# Substitutions in an antibody Fv against a type II secretion system F family protein

The target was a type II secretion system F family protein from *Ligilactobacillus animalis*, possibly a single domain of it.

Target sequence: MAKWTLRQQANFFDLLADLLTAGFSLKQALQSLKMFLPKNGLATVIAELENGQSFSQALRSKVTTNIYCQLVIAEKHGSVDQSVLQLGKYLKKACATT

Starting Fv, numbered sequentially along each chain: VH: EVQLVESGGGLIQPGGSLRLSCAASGLTIRNNFMSWVRQAPGKGLEWVSVIAASGTTFYADSVKGRFTISRDNSKNTLYLQMNSLRAEDTAVYYCARERKPRFSWGQGTLVTVSS VL: DIQMTQSPSSLSASVGDRVTITCQASQDTLGALNWYQQKPGKAPKLLIYDITKRETGVPSRFSGSGSGTDFTFTISSLQPEDIATYYCQQFPIFNTTFGQGTRLEIK

This is the structural model for those sequences.
Amino acid sequence: MAKWTLRQQANFFDLLADLLTAGFSLKQALQSLKMFLPKNGLATVIAELENGQSFSQALRSKVTTNIYCQLVIAEKHGSVDQSVLQLGKYLKKACATT
Amino acid sequence: EVQLVESGGGLIQPGGSLRLSCAASGLTIRNNFMSWVRQAPGKGLEWVSVIAASGTTFYADSVKGRFTISRDNSKNTLYLQMNSLRAEDTAVYYCARERKPRFSWGQGTLVTVSS
Amino acid sequence: DIQMTQSPSSLSASVGDRVTITCQASQDTLGALNWYQQKPGKAPKLLIYDITKRETGVPSRFSGSGSGTDFTFTISSLQPEDIATYYCQQFPIFNTTFGQGTRLEIK
Repeated sequence: MAKWTLRQQANFFDLLADLLTAGFSLKQALQSLKMFLPKNGLATVIAELENGQSFSQALRSKVTTNIYCQLVIAEKHGSVDQSVLQLGKYLKKACATT
Repeated sequence: EVQLVESGGGLIQPGGSLRLSCAASGLTIRNNFMSWVRQAPGKGLEWVSVIAASGTTFYADSVKGRFTISRDNSKNTLYLQMNSLRAEDTAVYYCARERKPRFSWGQGTLVTVSS
Repeated sequence: DIQMTQSPSSLSASVGDRVTITCQASQDTLGALNWYQQKPGKAPKLLIYDITKRETGVPSRFSGSGSGTDFTFTISSLQPEDIATYYCQQFPIFNTTFGQGTRLEIK
């Protein structure tokens, strides 16, 4: 639906990275974040994953093209956890300079 | 080995304030999801609050606006500031690290809110 | 809001009996369901994580099963030391919810 703001993207990836680092699966982490990031509309993201869409596809309308492309590459190489961590750090830094 | 030691519990009047502390060893509070969970006498476990490694905080609706979770990374200590206490806040309060596969729990500190 | 409903709330059984406790979630837990044992005056102790996996040092008489919203915890042959209250827990952070507990006694 609506594209996420820079802050919404930063919060999402920063917290998602924390959950993945704590040992939760991607689906478990997204379910947890649904309640605590209501403005991110994560129910639709979860529904798209349940319908067989990839993580990058579920986020395509939410994130910038650069982030989408990074996620596609990370999925192909099995490195989503690392990419999410790097995106969280990058976006947190980008928000701080504005 | 992870050890979490809560302190600061006691008897307090309704409307009062109390600050709980949780000293950690065997883990770095800054790098972990750290939570407070409480158990009213004869009742089940209720999640209260969490602070993420990022510093972002979340609260159960029952305590939102009255309780504040915080940490002092230099002392490796987690805090729960409890304001506007009510009788229903009476419970044993546990500090916990949330990391799969399990919570690592402290032994708890008792808070009693009564006249 | 995820709600966890445990059944029964209390239970008496004899040593050697098979004991079954159930837990029902209001929403799919996505495999993040744990079982804890709590003895009086002690913090809860993890027995089963991720529905079916036993924690290190947990006897094989303890097991878990289920999927989606319906979960079962079983003690295959009850021992005297199993007197406790048992809790299920949905365990994604930020939405952690516990069942109300099942108090288990020996006849």

Nothing was measured in the laboratory, and every structure and effect was a computed prediction.

## Round 1: heavy-chain F58->V and light-chain L30->H

Heavy-chain F58 (CDR-H2) rested on target F36, while light-chain L30 (CDR-L1) lay against target Q28 and Q31, with a backbone hydrogen bond to Q28. Introducing V58 and H30 was predicted to leave binding intact, and the starting design remained the template. V58 reached target M35 and F36, and H30 kept only the backbone bond. Neither original side chain appeared essential.

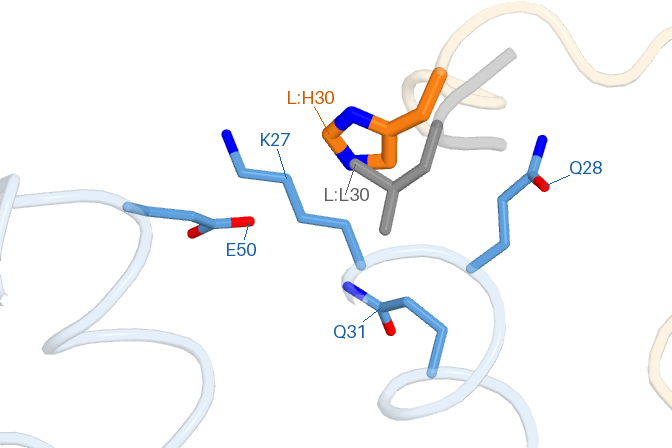
Light-chain L30->H near target K27, Q28 and Q31, with the old side chain gray, the new one orange and target residues blue. In every panel, a dashed line is a polar contact in that particular model; the text goes by what most predictions agree on, which may be fewer bonds.

## Round 2: heavy-chain K100->R and light-chain D28->S

Heavy-chain K100 (CDR-H3) lay across target G23 and F24, hydrogen-bonding to Q28 and, backbone to backbone, to A22. Light-chain D28 (CDR-L1) had no stable contact. The binder with R100 and S28 was a weaker predicted hit than the template and was dropped. It could not be placed reliably. Arginine preserved the charge, so its broader tip may have fitted poorly, although S28 could have contributed.

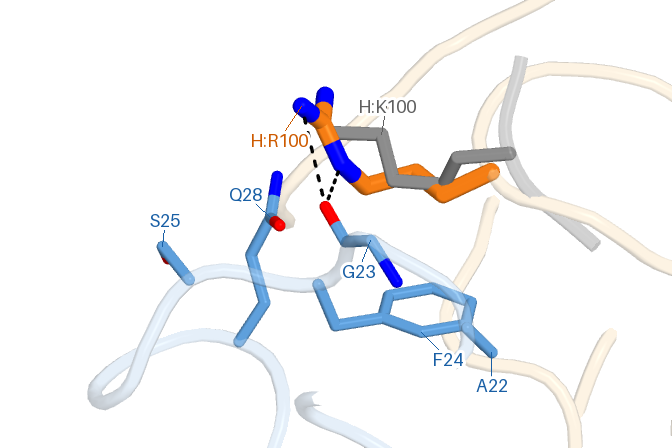
Heavy-chain K100->R beside target A22, G23, F24 and Q28.

## Round 3: heavy-chain A52->V and K100->Y

Heavy-chain A52 (CDR-H2) grazed target L15 and D18, and K100 held the A22–F24 stretch and Q28. Given V52 and Y100, the variant was expected to fall short of the template in binding, and it was discarded. Its position on the target was uncertain. Either the branched valine or the rigid ring could have crowded the interface.

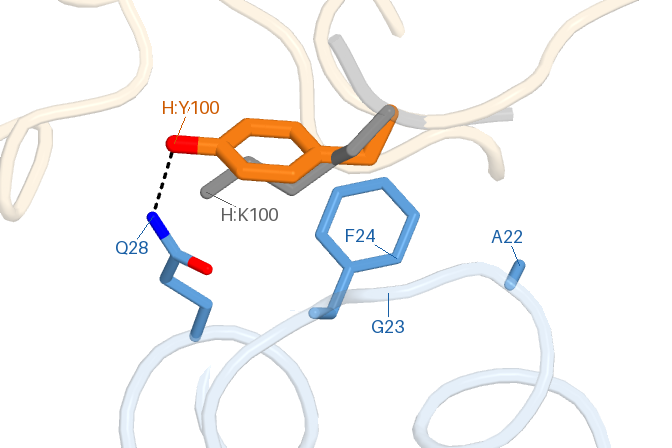
Heavy-chain K100->Y beside target A22, G23, F24 and Q28.

## Round 4: heavy-chain F58->L and light-chain L30->F

Heavy-chain F58 contacted target F36, and light-chain L30 contacted Q28 and Q31. The predicted effect of L58 and F30 on binding was null, so the template stayed. L58 still met target F36, while F30 retained only Q31. Light-chain D50 gained a hydrogen bond to target Q28, and heavy-chain F33 lost contact with A22. These and other small shifts apparently balanced out.

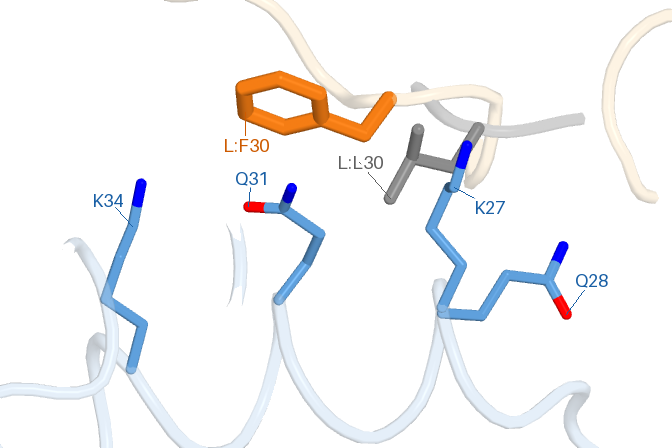
Light-chain L30->F near target K27, Q28, Q31 and K34.

## Round 5: heavy-chain F33->H and S54->G

Heavy-chain F33 (CDR-H1) covered target D18, L19 and A22, and S54 (CDR-H2) made a backbone hydrogen bond to D18. The computed verdict on H33 and G54 was greatly reduced binding, and neither was kept. No dependable binding geometry emerged. Histidine may have been too polar for this largely nonpolar patch, or glycine may have loosened CDR-H2.

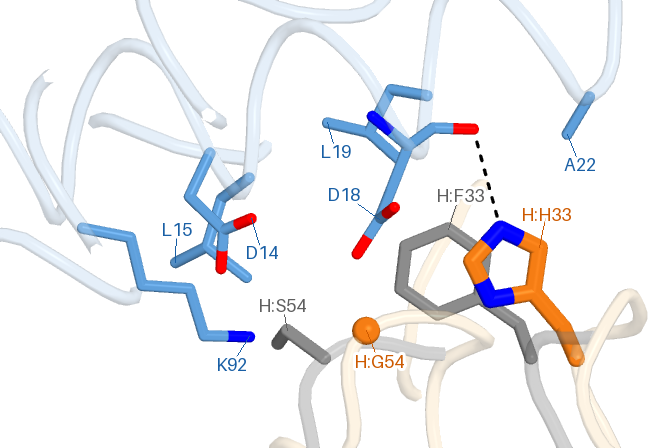
Heavy-chain S54->G and F33->H around target L15, D18, L19 and A22.

## Round 6: heavy-chain A53->P

Heavy-chain A53 (CDR-H2) made only marginal contact with target D18. Introducing P53 was predicted to raise binding, and this variant became the template. The proline ring settled against target D18, and light-chain P92 gained contact with F24. Proline probably filled a small gap while steadying the loop that hydrogen-bonded to D18.

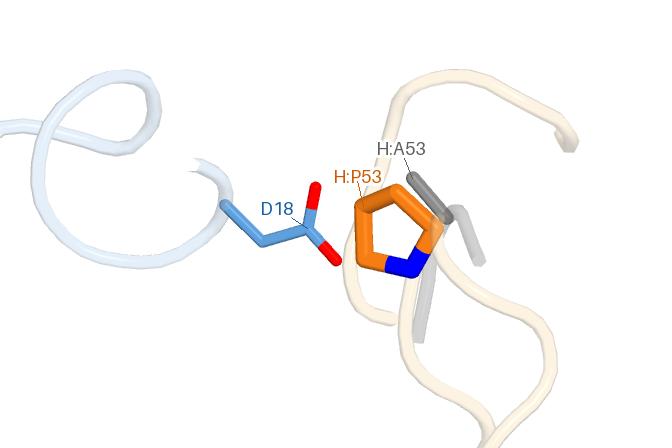
Heavy-chain A53->P next to target D18.

## Round 7: heavy-chain P53->Y

Heavy-chain P53 sat against target D18. The binder with Y53 was a much weaker predicted hit than the template, so proline was retained. The variant had no reliable placement. As the only substitution, tyrosine accounted for the loss, probably because it was too large for a space that suited alanine and proline.

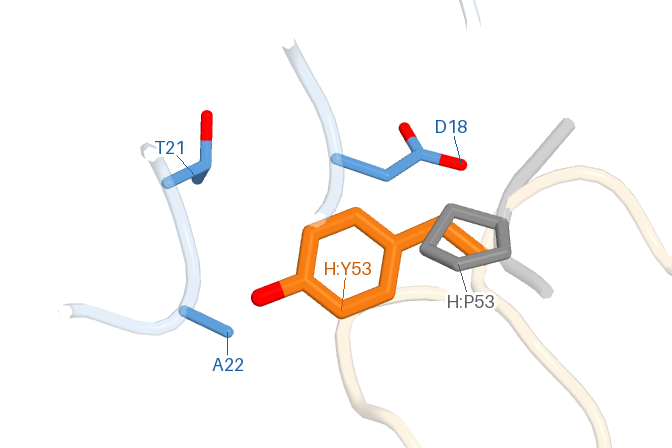
Heavy-chain P53->Y near target D18, T21 and A22.

## Round 8: heavy-chain F33->T and P53->N

Heavy-chain F33 and P53 both bordered target D18, with F33 extending over L19 and A22. Given T33 and N53, the variant was expected to fall far short of the template in binding, and it was set aside. Its orientation was unresolved. Exchanging both nonpolar rings for small polar groups plausibly left this helix poorly covered.

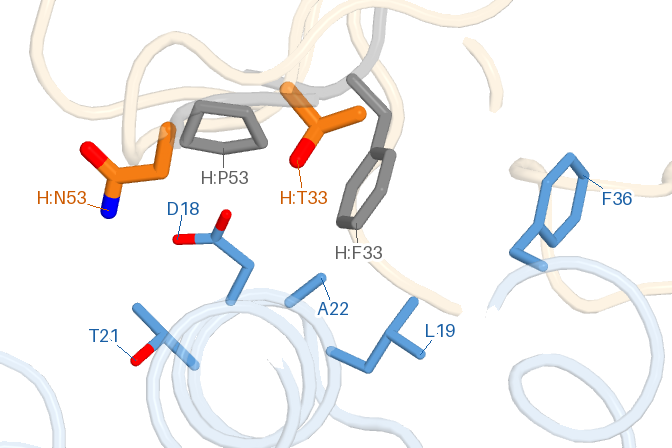
Heavy-chain F33->T and P53->N around target D18, L19, T21, A22 and F36.

## Round 9: heavy-chain A52->N and light-chain A32->L

Heavy-chain A52 skimmed target L15 and D18, and light-chain A32 (CDR-L1) skimmed Q28. The predicted effect of N52 and L32 on binding was unfavorable, and the template was unchanged. N52 added no firm contact, whereas L32 pressed against target F24 and Q28, and heavy-chain R99 lost contact with A22. The extra bulk may have displaced CDR-H3, but the contacts did not settle the cause.

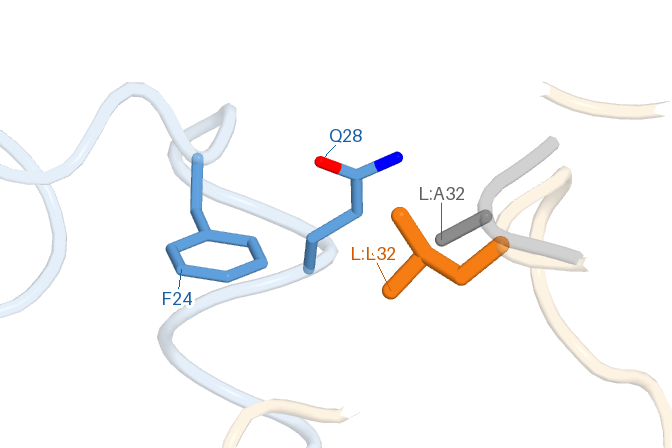
Light-chain A32->L beside target F24 and Q28.

## Round 10: heavy-chain F58->M and light-chain F94->N

Heavy-chain F58 met target F36, and light-chain F94 (CDR-L3) lay against L19, S32 and F36. The computed verdict on M58 and N94 was improved binding, and both entered the template. M58 spanned target M35 and F36. N94 contacted M35, which light-chain N95 no longer reached. Removing two aromatic rings may have eased crowding around target F36, although neither substitution was tested alone.

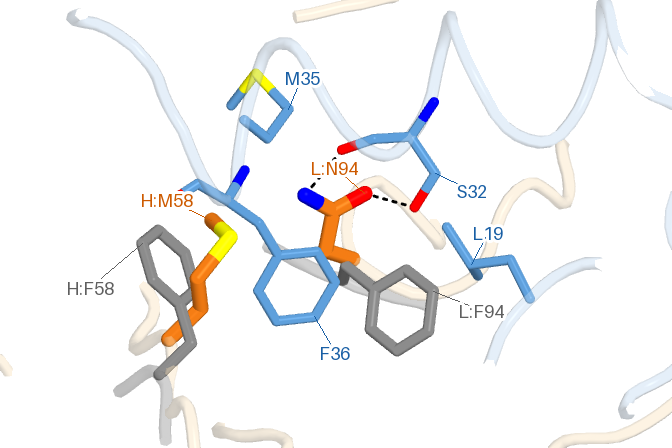
Light-chain F94->N and heavy-chain F58->M around target L19, S32, M35 and F36.

## Round 11: heavy-chain F33->D and light-chain A32->L

Heavy-chain F33 now covered target F36 as well as D18, L19 and A22, while light-chain A32 only brushed Q28. Introducing D33 and L32 was predicted to lower binding sharply, and the pair was rejected. No trustworthy complex was obtained. Aspartate would have put a negative charge beside target D18 and among nonpolar residues. It was the likelier cause, since L32 had accompanied a milder loss in round 9.

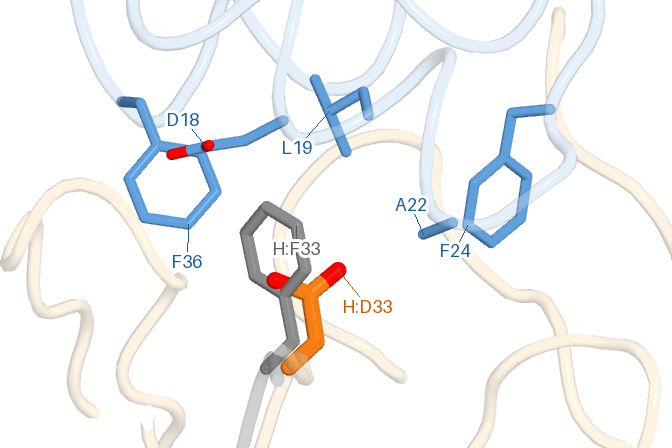
Heavy-chain F33->D, laid onto the earlier design's pose, near target D18, L19, A22, F24 and F36.

## Round 12: light-chain P92->A and I93->T

In CDR-L3, light-chain P92 lay at the fringe of target F24, Q28 and S32, and I93 now only grazed S32. The binder with A92 and T93 was a much stronger predicted hit and replaced the template. A92 remained peripheral, while T93 fitted against target Q31 and S32. Light-chain N94 left target M35, and heavy-chain K100 lost its hydrogen bond to Q28, which was evidently dispensable. Removing proline may have freed the loop, and threonine may have suited its polar neighbors, but the two effects were not separated.

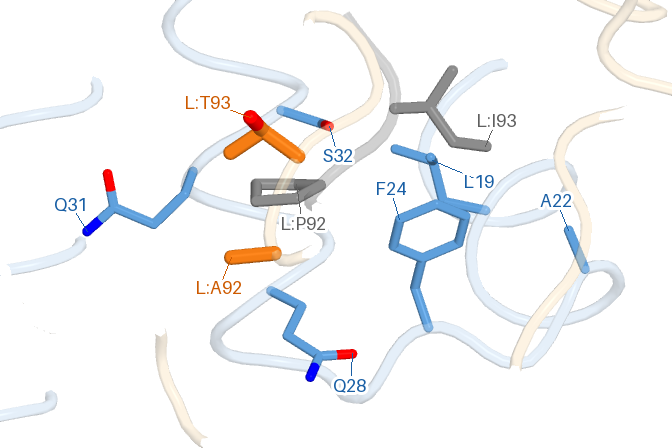
Light-chain I93->T and P92->A near target F24, Q28, Q31 and S32.

## Round 13: heavy-chain S54->D and R99->K

Heavy-chain S54 bonded to target D18 through its backbone, and R99 (CDR-H3) by now only skirted T21 and A22. Given D54 and K99, the variant was expected to equal the template in binding, and it was not adopted. K99 contacted target A22, and D54 kept the backbone bond despite lying near the like charges of D14 and D18. That bond probably mattered more than the side chain.

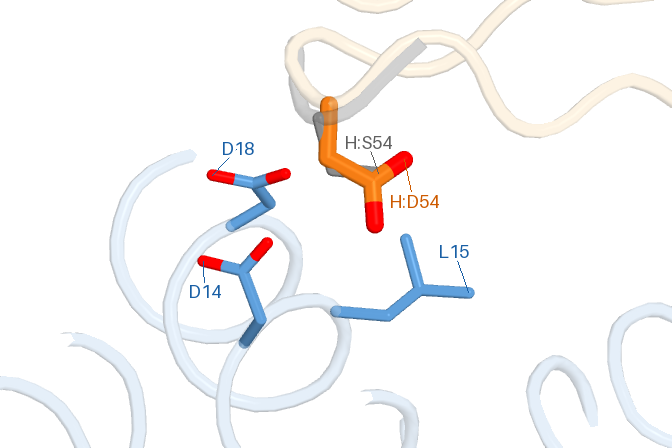
Heavy-chain S54->D near target D14, L15 and D18.

## Round 14: heavy-chain K100->I and light-chain L30->E

Heavy-chain K100 lay over target G23 and F24 and bonded to the A22 backbone. Light-chain L30 contacted target K27 and Q28, with its backbone bond to Q28. The predicted effect of I100 and E30 on binding was strongly unfavorable, and neither was carried forward. The variant could not be positioned with confidence. As with arginine and tyrosine, isoleucine may have lacked the slender, flexible shape needed at position 100, though E30 could have shared responsibility.

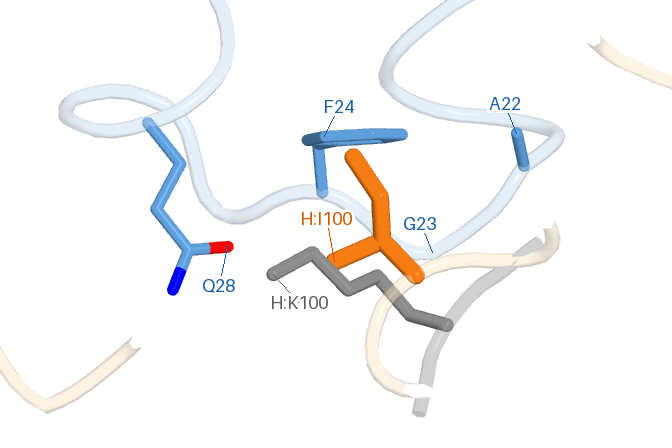
Heavy-chain K100->I, laid onto the earlier design's pose, beside target A22, G23, F24 and Q28.

## Round 15: heavy-chain S54->Q and light-chain L30->F

Heavy-chain S54 and light-chain L30 made backbone bonds to target D18 and Q28, respectively, and L30 also met K27. The computed verdict on Q54 and F30 was unchanged binding, so the template stood. Both bonds survived, Q54 spread over target D14, L15 and D18, and F30 added Q31. Heavy-chain T56 lost target L15 and light-chain T93 lost S32, which may have offset the gains.

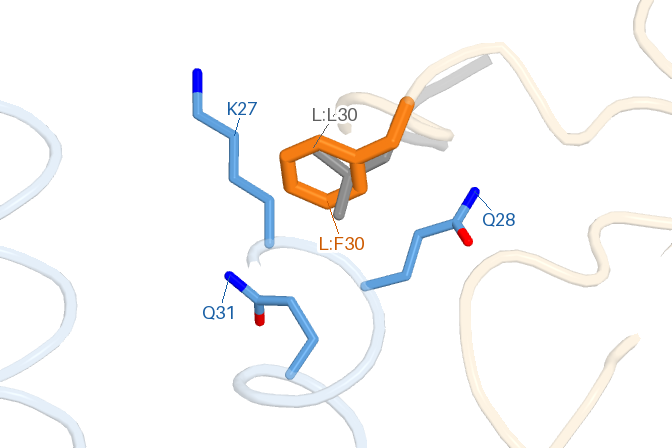
Light-chain L30->F near target K27, Q28 and Q31.

## Round 16: heavy-chain T56->N and light-chain T93->S

Heavy-chain T56 (CDR-H2) rested on target L15, and light-chain T93 on Q31 and S32. Introducing N56 and S93 was predicted to leave binding intact, and both threonines were retained. N56 reached target L15 and F36, while S93 preserved the contacts of T93. A small hydroxyl-bearing residue therefore seemed sufficient at position 93.

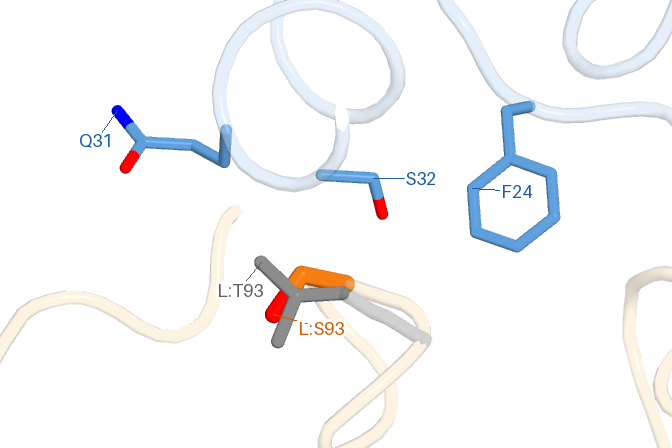
Light-chain T93->S near target F24, Q31 and S32.

## Round 17: heavy-chain T57->I

Heavy-chain T57 (CDR-H2) made slight contact with target F36. The binder with I57 was a predicted hit comparable to the template and did not replace it. Isoleucine was equally marginal, suggesting that this side chain contributed little to the interface.

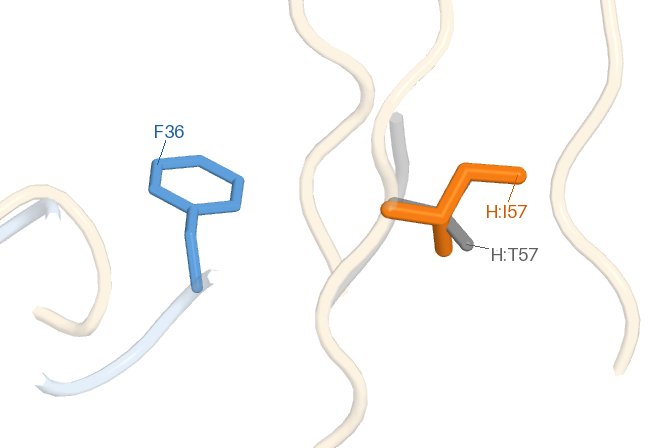
Heavy-chain T57->I near target F36.

## Final design

The best design was the round 12 template, carrying heavy-chain A53->P and F58->M and light-chain P92->A, I93->T and F94->N. It was predicted to bind far better than the starting Fv, with a confidently modelled interface.

Final sequence: VH: EVQLVESGGGLIQPGGSLRLSCAASGLTIRNNFMSWVRQAPGKGLEWVSVIAPSGTTMYADSVKGRFTISRDNSKNTLYLQMNSLRAEDTAVYYCARERKPRFSWGQGTLVTVSS VL: DIQMTQSPSSLSASVGDRVTITCQASQDTLGALNWYQQKPGKAPKLLIYDITKRETGVPSRFSGSGSGTDFTFTISSLQPEDIATYYCQQFATNNTTFGQGTRLEIK

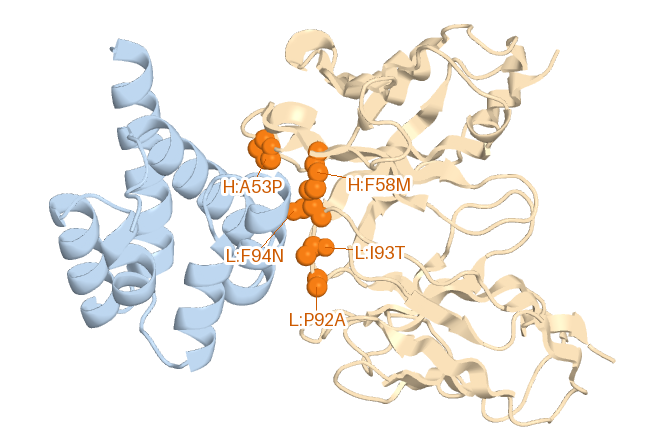
The whole final complex, with the target pale blue, the binder pale orange and side chains that differ from the start as orange spheres.

## What the predictions favored

On the target helix bearing D18, L19 and A22, the predictions favored phenylalanine at heavy-chain 33, a compact proline at 53 and a backbone hydrogen bond from 54 to D18. At the target's G23–F24 loop, they favored lysine at heavy-chain 100, bonded to the A22 backbone, with light-chain F91 against F24. Every replacement at heavy-chain 33 or 100 accompanied a predicted loss, although always alongside another substitution.

Along target Q31–F36, the predictions favored methionine at heavy-chain 58 and a CDR-L3 of small, mostly polar residues: alanine at light-chain 92, threonine or serine at 93 and asparagine at 94. In the final model, N94 hydrogen-bonded to target S32 and contacted F24 and F36. Heavy-chain 54, 56 and 57 and light-chain 30 accepted some variation without predicted gain.

The predictions argued against tyrosine at heavy-chain 53 and, from paired substitutions only, against polar or acidic residues at heavy-chain 33, broad or branched residues at heavy-chain 100, and enlarging the alanines at heavy-chain 52 and light-chain 32.